# A minibinder against a DUF433 domain-containing protein

The starting design is a 78-residue minibinder that sets its strands, their loops and a helix against a DUF433 domain-containing protein from Alphaproteobacteria. All structures and outcomes described here are computed predictions, and none comes from an experiment.

Target sequence: MMSELTINEVAHIAEVPTRSVEKAIETGIMKPVKRRAVLSKARARLLEVDAVCYFAAVGHSKFLKDVPVRRRKALFKAICEMSGPSLEPLDLEPGLHLDLPMIAGPKMEAAHAYLADKKRYITTDPGIFGGIPIIKGTRISVYAIHGRLAGGDMIDDLLDDYPKIPREAFIAADIYARTHPERGRPVAAGRPWEAA

Starting design: MDVIIKSYFLSYFQVVIFEYKDGDKYVLEGYIYPNDPDNNEVVGALRIEVPSEDDFEGATDKFLDFAEKLDDEKEKKQ

Modelled complex:
Amino acid sequence: MMSELTINEVAHIAEVPTRSVEKAIETGIMKPVKRRAVLSKARARLLEVDAVCYFAAVGHSKFLKDVPVRRRKALFKAICEMSGPSLEPLDLEPGLHLDLPMIAGPKMEAAHAYLADKKRYITTDPGIFGGIPIIKGTRISVYAIHGRLAGGDMIDDLLDDYPKIPREAFIAADIYARTHPERGRPVAAGRPWEAA
Amino acid sequence: MDVIIKSYFLSYFQVVIFEYKDGDKYVLEGYIYPNDPDNNEVVGALRIEVPSEDDFEGATDKFLDFAEKLDDEKEKKQ
């Protein structure tokens, strides 16, 4: 399985704090690959989609959160070894059965859909907004989509305004924007040419 | 020209760049933040004037190179 998701993307889709993903890396449960992310010229740490399954499983069972790191490494390894086909139930040890399709299936479907839809519908163009990610074939940024949804619009409102853009493109744009938050200029203390 | 804002997410840092025209000058302001969105500490900052709009990309690349070196140093400390 290729490493394709940033830490923020894994955390968002798996519905865990980014700190939980960072800790799994720090303790050696997961080993990210550092390479260029799909919509950026910058190198970032990327994880396999199997990370989403791991966090869904650990989040489902309070018991798994408390086991030693070595056993949680074995869990992640077992998940990665099955990921070529669909998810299967896992017997990690006697008396410990994980129904991974039930526990992680929806989040894994969301992760795979996001990756496919990001590739299909989102792009960058240096001539449009300086390379801010946009929906292909438009001048609509992922942040404009996110802004409308955060402001209370429904996806159906977007579909009414842009009937040729599929729902999946808006969902992928919103996930991207949430996992790649914009920042403003810092306060004067962070601008040494203006600091008093 | 309107202010153009670019953002790049590294392993440990987020780079934010503002490109704009101030009178006859083309200005790039670059900032390096930790990736933690609740941490607004500026780890590095740059303001530079470039001769034309076409020079923004080269200036951005140089600032990204600097930021990636900081990113690599942070990774080594982990």

The binder's strands follow the target from His180 to Trp193, and several hydrogen bonds converge on target Arg183. The binder's helix turns acidic side chains toward a basic patch formed by target Lys34, Lys41 and Arg43, while the loop carrying binder Ser11 meets target Arg45.

## The helix at target Lys41 and the first two strands

Trial 1 puts tyrosine in place of Thr60, which probably leaves the binder holding the target less tightly. The threonine, on the helix, only grazes target Lys41, whereas the tyrosine rests against it. The added contact does not explain the loss, and the starting design remains the running best.

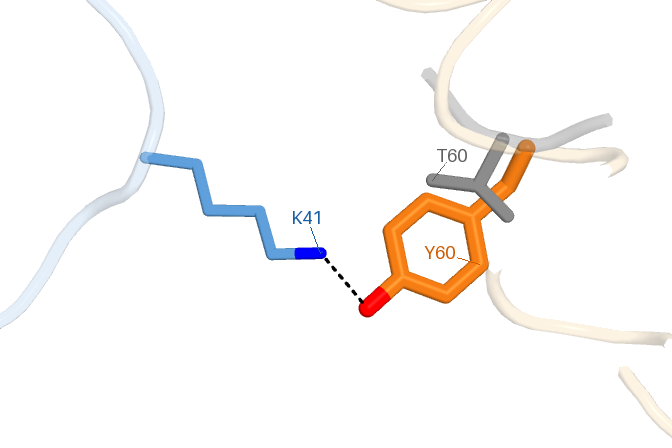
Tyrosine (orange) in place of binder Thr60 (gray), with target Lys41 in blue. Only one of the repeated predictions is pictured each time, with dashes for its possible hydrogen bonds; the discussion ignores those that don't recur across predictions.

Trial 2 combines isoleucine in place of Lys6 with tryptophan in place of Phe18, and the predicted outcome for engagement of the target is an improvement. Binder position 6 shifts from target Gly130 to Gly131 and Ile132, a surface that plausibly suits a nonpolar side chain. The tryptophan keeps target Arg185, whose charged group can pair well with an aromatic ring, but leaves Gly184. Either mutation could be responsible, and both are carried forward.

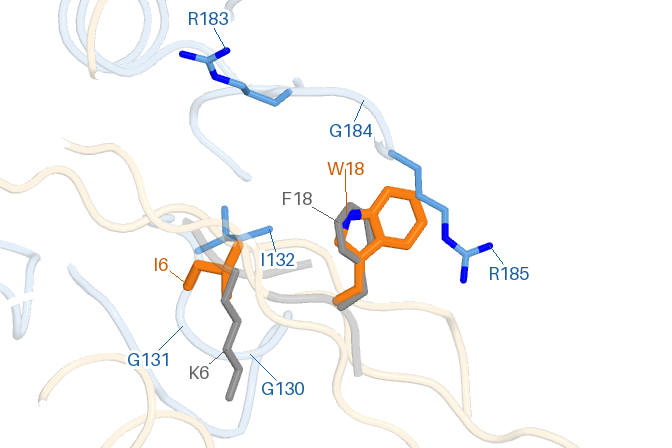
Isoleucine in place of binder Lys6 and tryptophan in place of Phe18, with target Gly130 to Ile132 and Arg183 to Arg185.

Should the binder carry proline in place of Ile5 and phenylalanine in place of Tyr8, as in trial 3, its predicted affinity holds about steady. Position 5 only skims target Ile132 and Arg183 either way. The ring at position 8 keeps target Lys41 and adds Ala42, suggesting that the hydroxyl is dispensable. Neither mutation is kept.

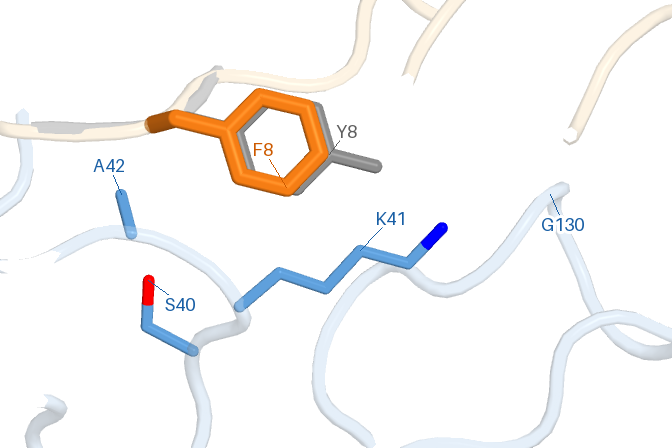
Phenylalanine in place of binder Tyr8, with target Ser40, Lys41, Ala42 and Gly130.

Assuming the binder acquires glutamine in place of Phe9 and glutamate in place of Asp71 (trial 4), the modelled complex is less stable. The phenylalanine lies against target His180 and Pro181, while the glutamine turns to target Thr6 and hydrogen bonds with Asn8. The longer acid at position 71 loses the salt bridge to target Lys34. Both lost interactions may matter, and the running best stands.

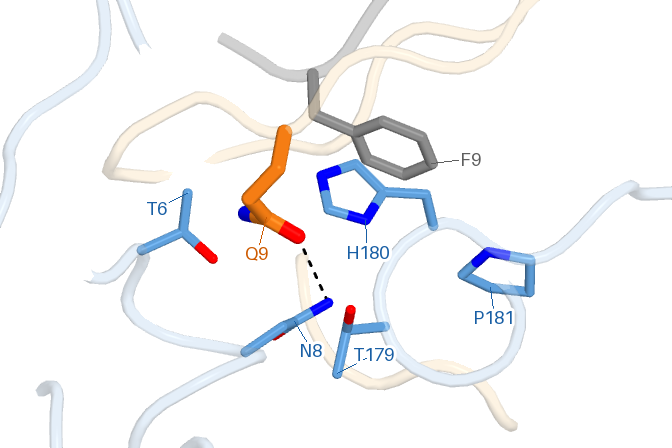
Glutamine in place of binder Phe9, with target Thr6, Asn8, His180 and Pro181.

## Target Trp193 and the basic patch

In trial 5, leucine in place of Glu29 is predicted to leave binding far weaker. The glutamate forms a salt bridge with target Arg185 and lies against Trp193. The variant cannot be placed reliably on the target and is dropped. Leucine offers bulk but no charge, so the missing salt bridge is a likely cause.

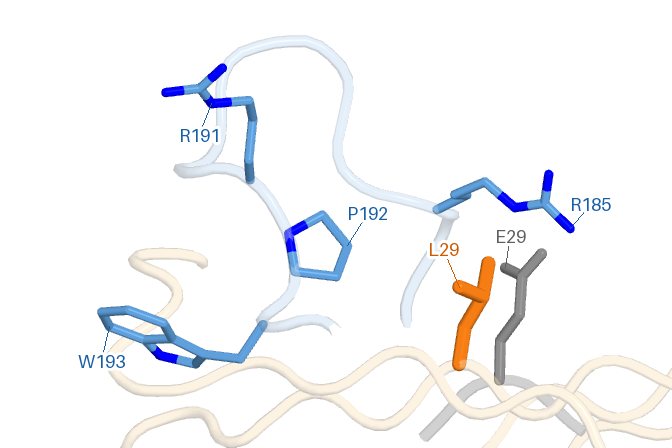
Leucine in place of binder Glu29, with target Arg185 and Trp193.

Trial 6 has glutamine in place of Leu10 and proline in place of Asp71, and the computed result for engagement is a loss. The leucine sits against target Ala42, which the glutamine merely brushes. Proline gives up the salt bridge to target Lys34 and may also distort the helix. The binder's first strand loses its contacts with target Gly130 to Ile132, and the pair is discarded.

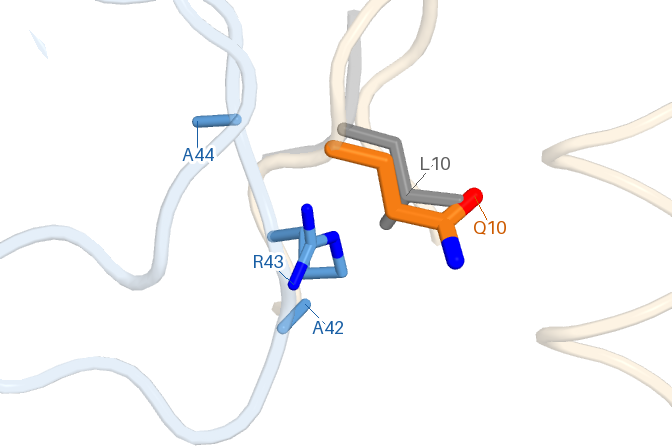
Glutamine in place of binder Leu10, with target Ala42, Arg43 and Ala44.

With valine in place of Tyr31 and leucine in place of Glu68 (trial 7), expected affinity falls sharply. The tyrosine spans target Pro186, Arg191 and Trp193, and the glutamate hydrogen bonds to the backbone of target Arg43. Valine is probably too short for the first job, and a leucine side chain cannot do the second. No dependable bound arrangement emerges, and neither mutation is retained.

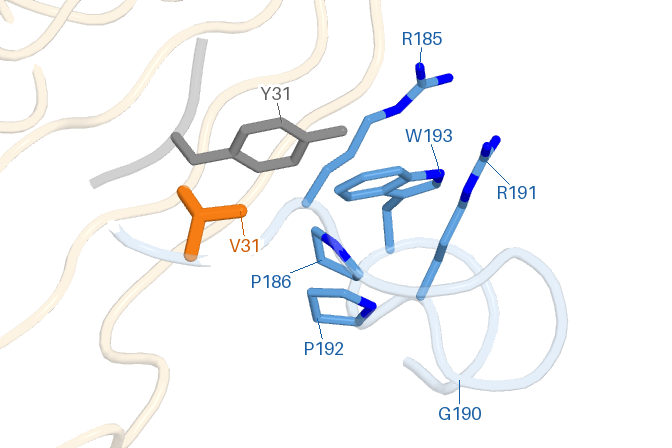
Valine in place of binder Tyr31, with target Pro186, Arg191 and Trp193.

Given isoleucine in place of Arg47 and tryptophan in place of Glu68 (trial 8), the complex is predicted to be much less stable. The mutations remove a long side chain lying along target Trp193 and, again, the acid that meets target Arg43. The binder's placement becomes uncertain, and the running best is unchanged. Two large losses now involve Glu68, though neither isolates it.

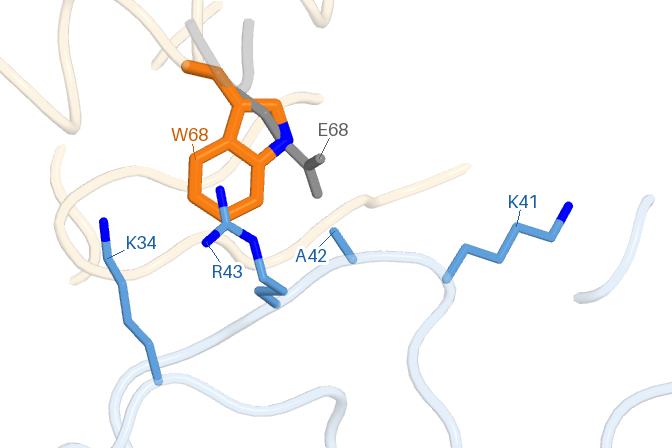
Tryptophan in place of binder Glu68, with target Lys34, Lys41, Ala42 and Arg43.

## Around target Arg183

Trial 9 puts glutamate in place of Ile5 and isoleucine in place of Pro34, which is predicted to tighten binding. Ile5 hardly reaches the target, but the glutamate hydrogen bonds to the backbone of target Arg183 and Gly184, despite the like charge of Glu182 nearby. Binder position 34 keeps its backbone hydrogen bond to Arg183. The gain could come from the new bonds or from freeing a strand of proline, and both mutations join the running best.

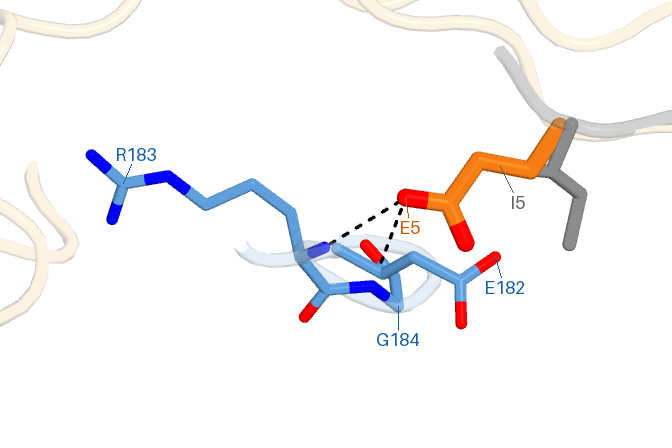
Glutamate in place of binder Ile5, with target Glu182, Arg183 and Gly184.

For serine in place of Asn40 (trial 10), the modelled outcome is essentially no change in engagement. The shorter side chain loses the hydrogen bond to target Arg183, which may matter little because that arginine has several other partners. Asn40 stays.

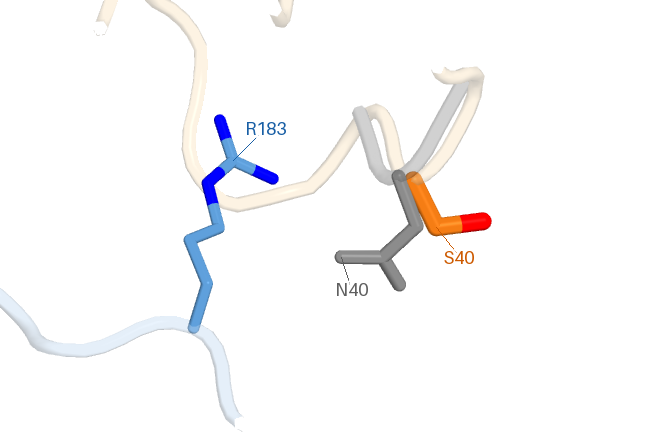
Serine in place of binder Asn40, with target Arg183.

## The loop and helix near target Lys34

Should the binder carry arginine in place of Leu10 and leucine in place of Glu75 (trial 11), its predicted affinity drops steeply. In the running best, Leu10 touches target Ala42 and Glu75 pairs with target Lys34. The variant has no reliable docked position and is set aside. Adding a positive charge while removing a negative one plausibly works against this basic patch.

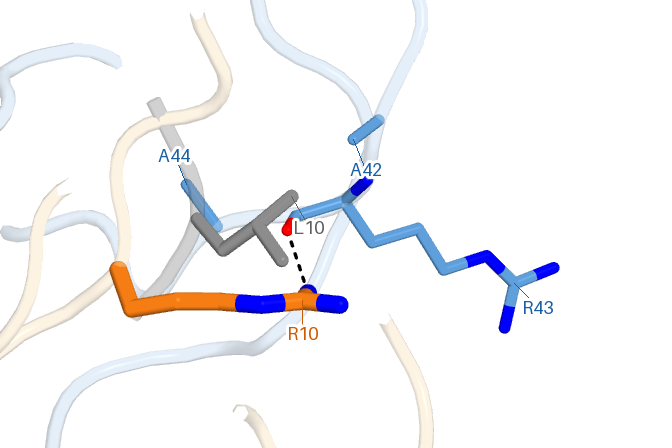
Arginine in place of binder Leu10, with target Ala42, Arg43 and Ala44.

Assuming aspartate in place of Glu75 (trial 12), the computed complex is about as stable as before. The shorter acid still forms the salt bridge with target Lys34, so either length seems to serve. Glu75 is retained.

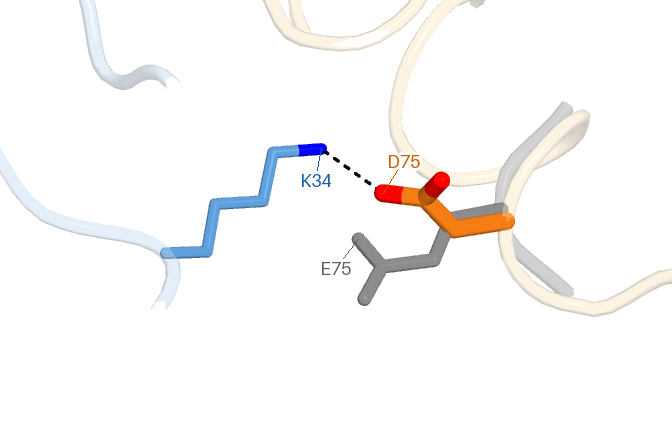
Aspartate in place of binder Glu75, with target Lys34.

In trial 13, aspartate in place of Ser11 and proline in place of Ile34 are expected to leave the binder bound far less tightly. The aspartate keeps the serine's hydrogen bond to the backbone of target Arg45 and adds salt bridges to target Lys34 and Arg45, although the bond from its own backbone is lost. The restored proline still hydrogen bonds to target Arg183. These contacts do not explain so large a loss, and the pair is rejected.

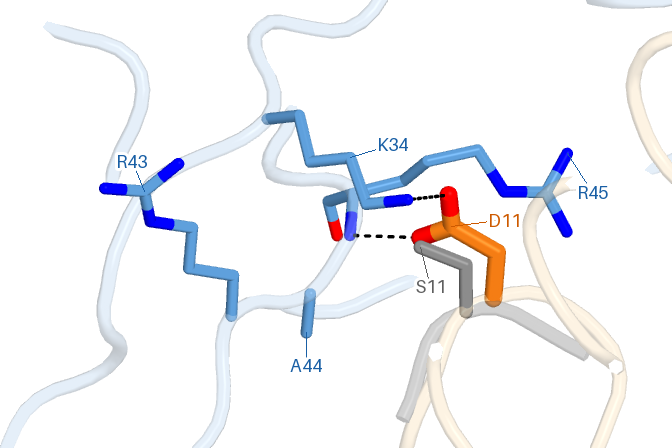
Aspartate in place of binder Ser11, with target Lys34, Arg43, Ala44 and Arg45.

Trial 14 puts alanine in place of Ser11, and the predicted effect on engagement is an improvement. Alanine gives up the hydroxyl's hydrogen bond but keeps the one from its backbone to target Arg45. It also touches target Lys34 and pairs backbone to backbone with Arg43. A small nonpolar side chain may let the loop settle more closely, and Ala11 is carried forward.

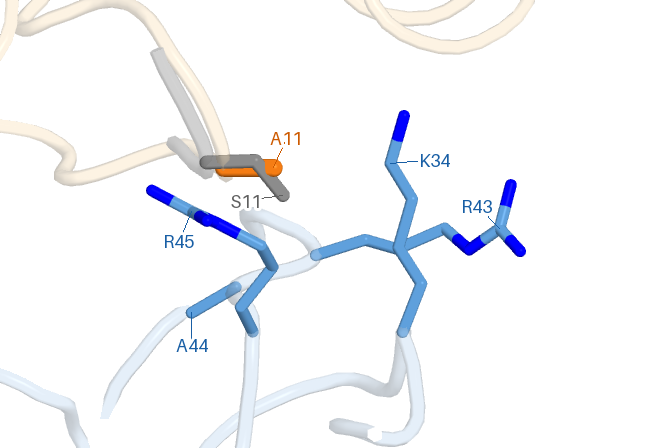
Alanine in place of binder Ser11, with target Lys34, Arg43, Ala44 and Arg45.

With tyrosine in place of Lys74 (trial 15), the binder's computed affinity rises. Neither side chain makes a lasting contact with the target, so there is no direct explanation, although binder Glu57 now reaches target Pro126. Removing a positive charge may help the helix approach the basic patch. Tyr74 enters the running best.

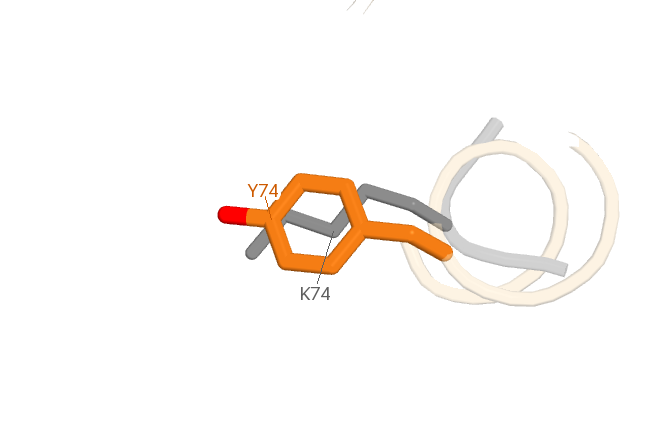
Tyrosine in place of binder Lys74, with no target residue near enough to draw.

If the binder acquires leucine in place of Ala11 (trial 16), the modelled complex is less stable. Leucine keeps the backbone hydrogen bonds and adds packing against target Arg43 and Ala44. However, binder Glu68 loses its salt bridge to target Arg43, and Asp71 and Asp72 lose theirs to target Lys34. The extra bulk may push the patch away from the helix, and Ala11 stays.

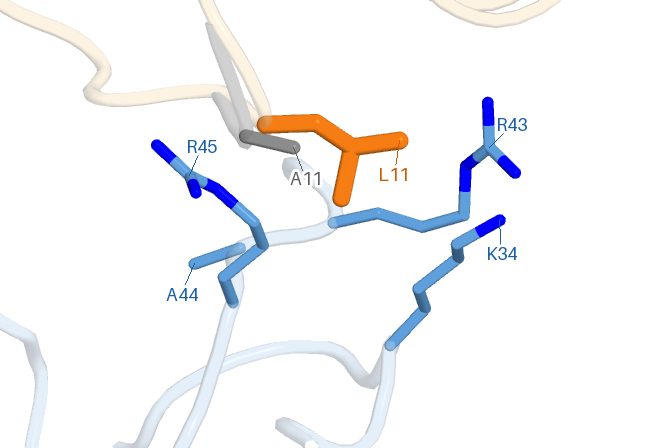
Leucine in place of binder Ala11, with target Lys34, Arg43, Ala44 and Arg45.

## The strands beside target Trp193

In trial 17, arginine in place of binder Ala45 is predicted to leave binding about as tight. The alanine nestles against target Pro192 and Trp193, whereas the arginine finds no steady partner, and binder Tyr31 loses touch with target Arg191 and Trp193. The contacts do not show why this costs so little. The mutation is not adopted.

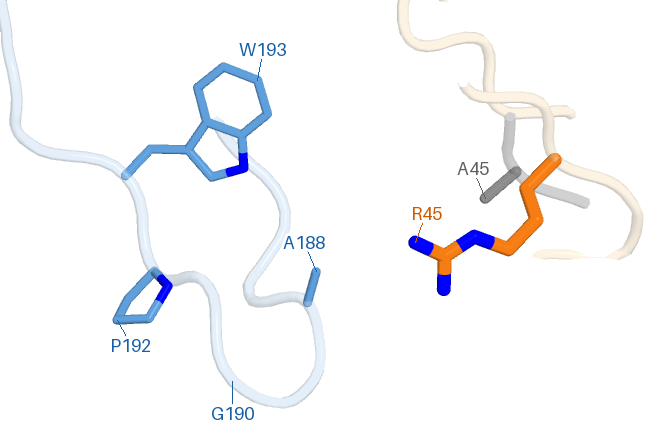
Arginine in place of binder Ala45, with target Gly190, Pro192 and Trp193.

For aspartate in place of Glu29 (trial 18), the predicted outcome for engagement is little or no change. Aspartate preserves both the salt bridge to target Arg185 and the contact with Trp193. Set beside the leucine of trial 5, this suggests that charge matters more here than length. Glu29 remains.

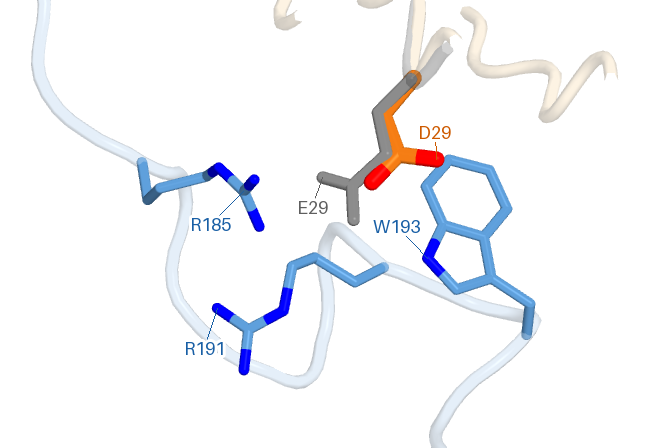
Aspartate in place of binder Glu29, with target Arg185, Arg191 and Trp193.

## The whole interface

The best design overall is the one from trial 15, predicted to engage the target far better than the starting design. It carries the new residues Glu5, Ile6, Ala11, Trp18, Ile34 and Tyr74.

Final design: MDVIEISYFLAYFQVVIWEYKDGDKYVLEGYIYINDPDNNEVVGALRIEVPSEDDFEGATDKFLDFAEKLDDEYEKKQ

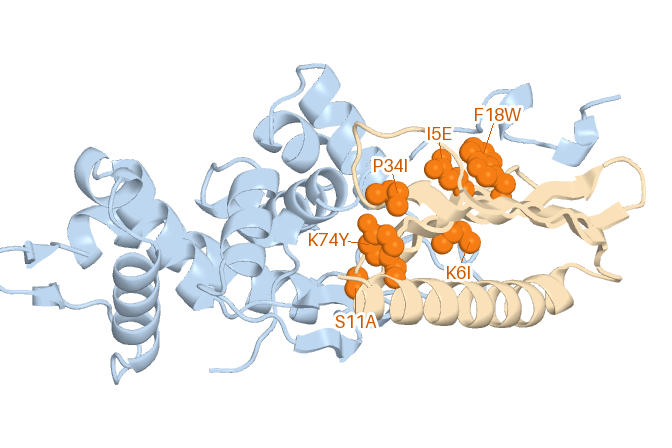
The final complex, with the target in pale blue, the binder in pale orange and the side chains that differ from the start as orange spheres.

Along target His180 to Trp193, the predictions favor an acid of either length at binder position 29 to meet Arg185. Aromatic rings at positions 9 and 31 also appear useful, as do the pairs Ile6 with Trp18 and Glu5 with Ile34, though all of that evidence comes from double mutations. Binder Gln14 and the backbone at positions 34, 36 and 39 hold target Arg183 in both the starting and final designs.

At the target's basic patch, the predictions favor an acidic helix, with binder positions 68, 71, 72 and 75 facing target Lys34 and Arg43, and tyrosine over lysine at position 74. In the nearby loop they favor a small alanine at position 11 and, less certainly, leucine at 10. They argue against losing the charge at 29, placing leucine at 11 or tyrosine at 60, and probably against adding positive charge near the patch.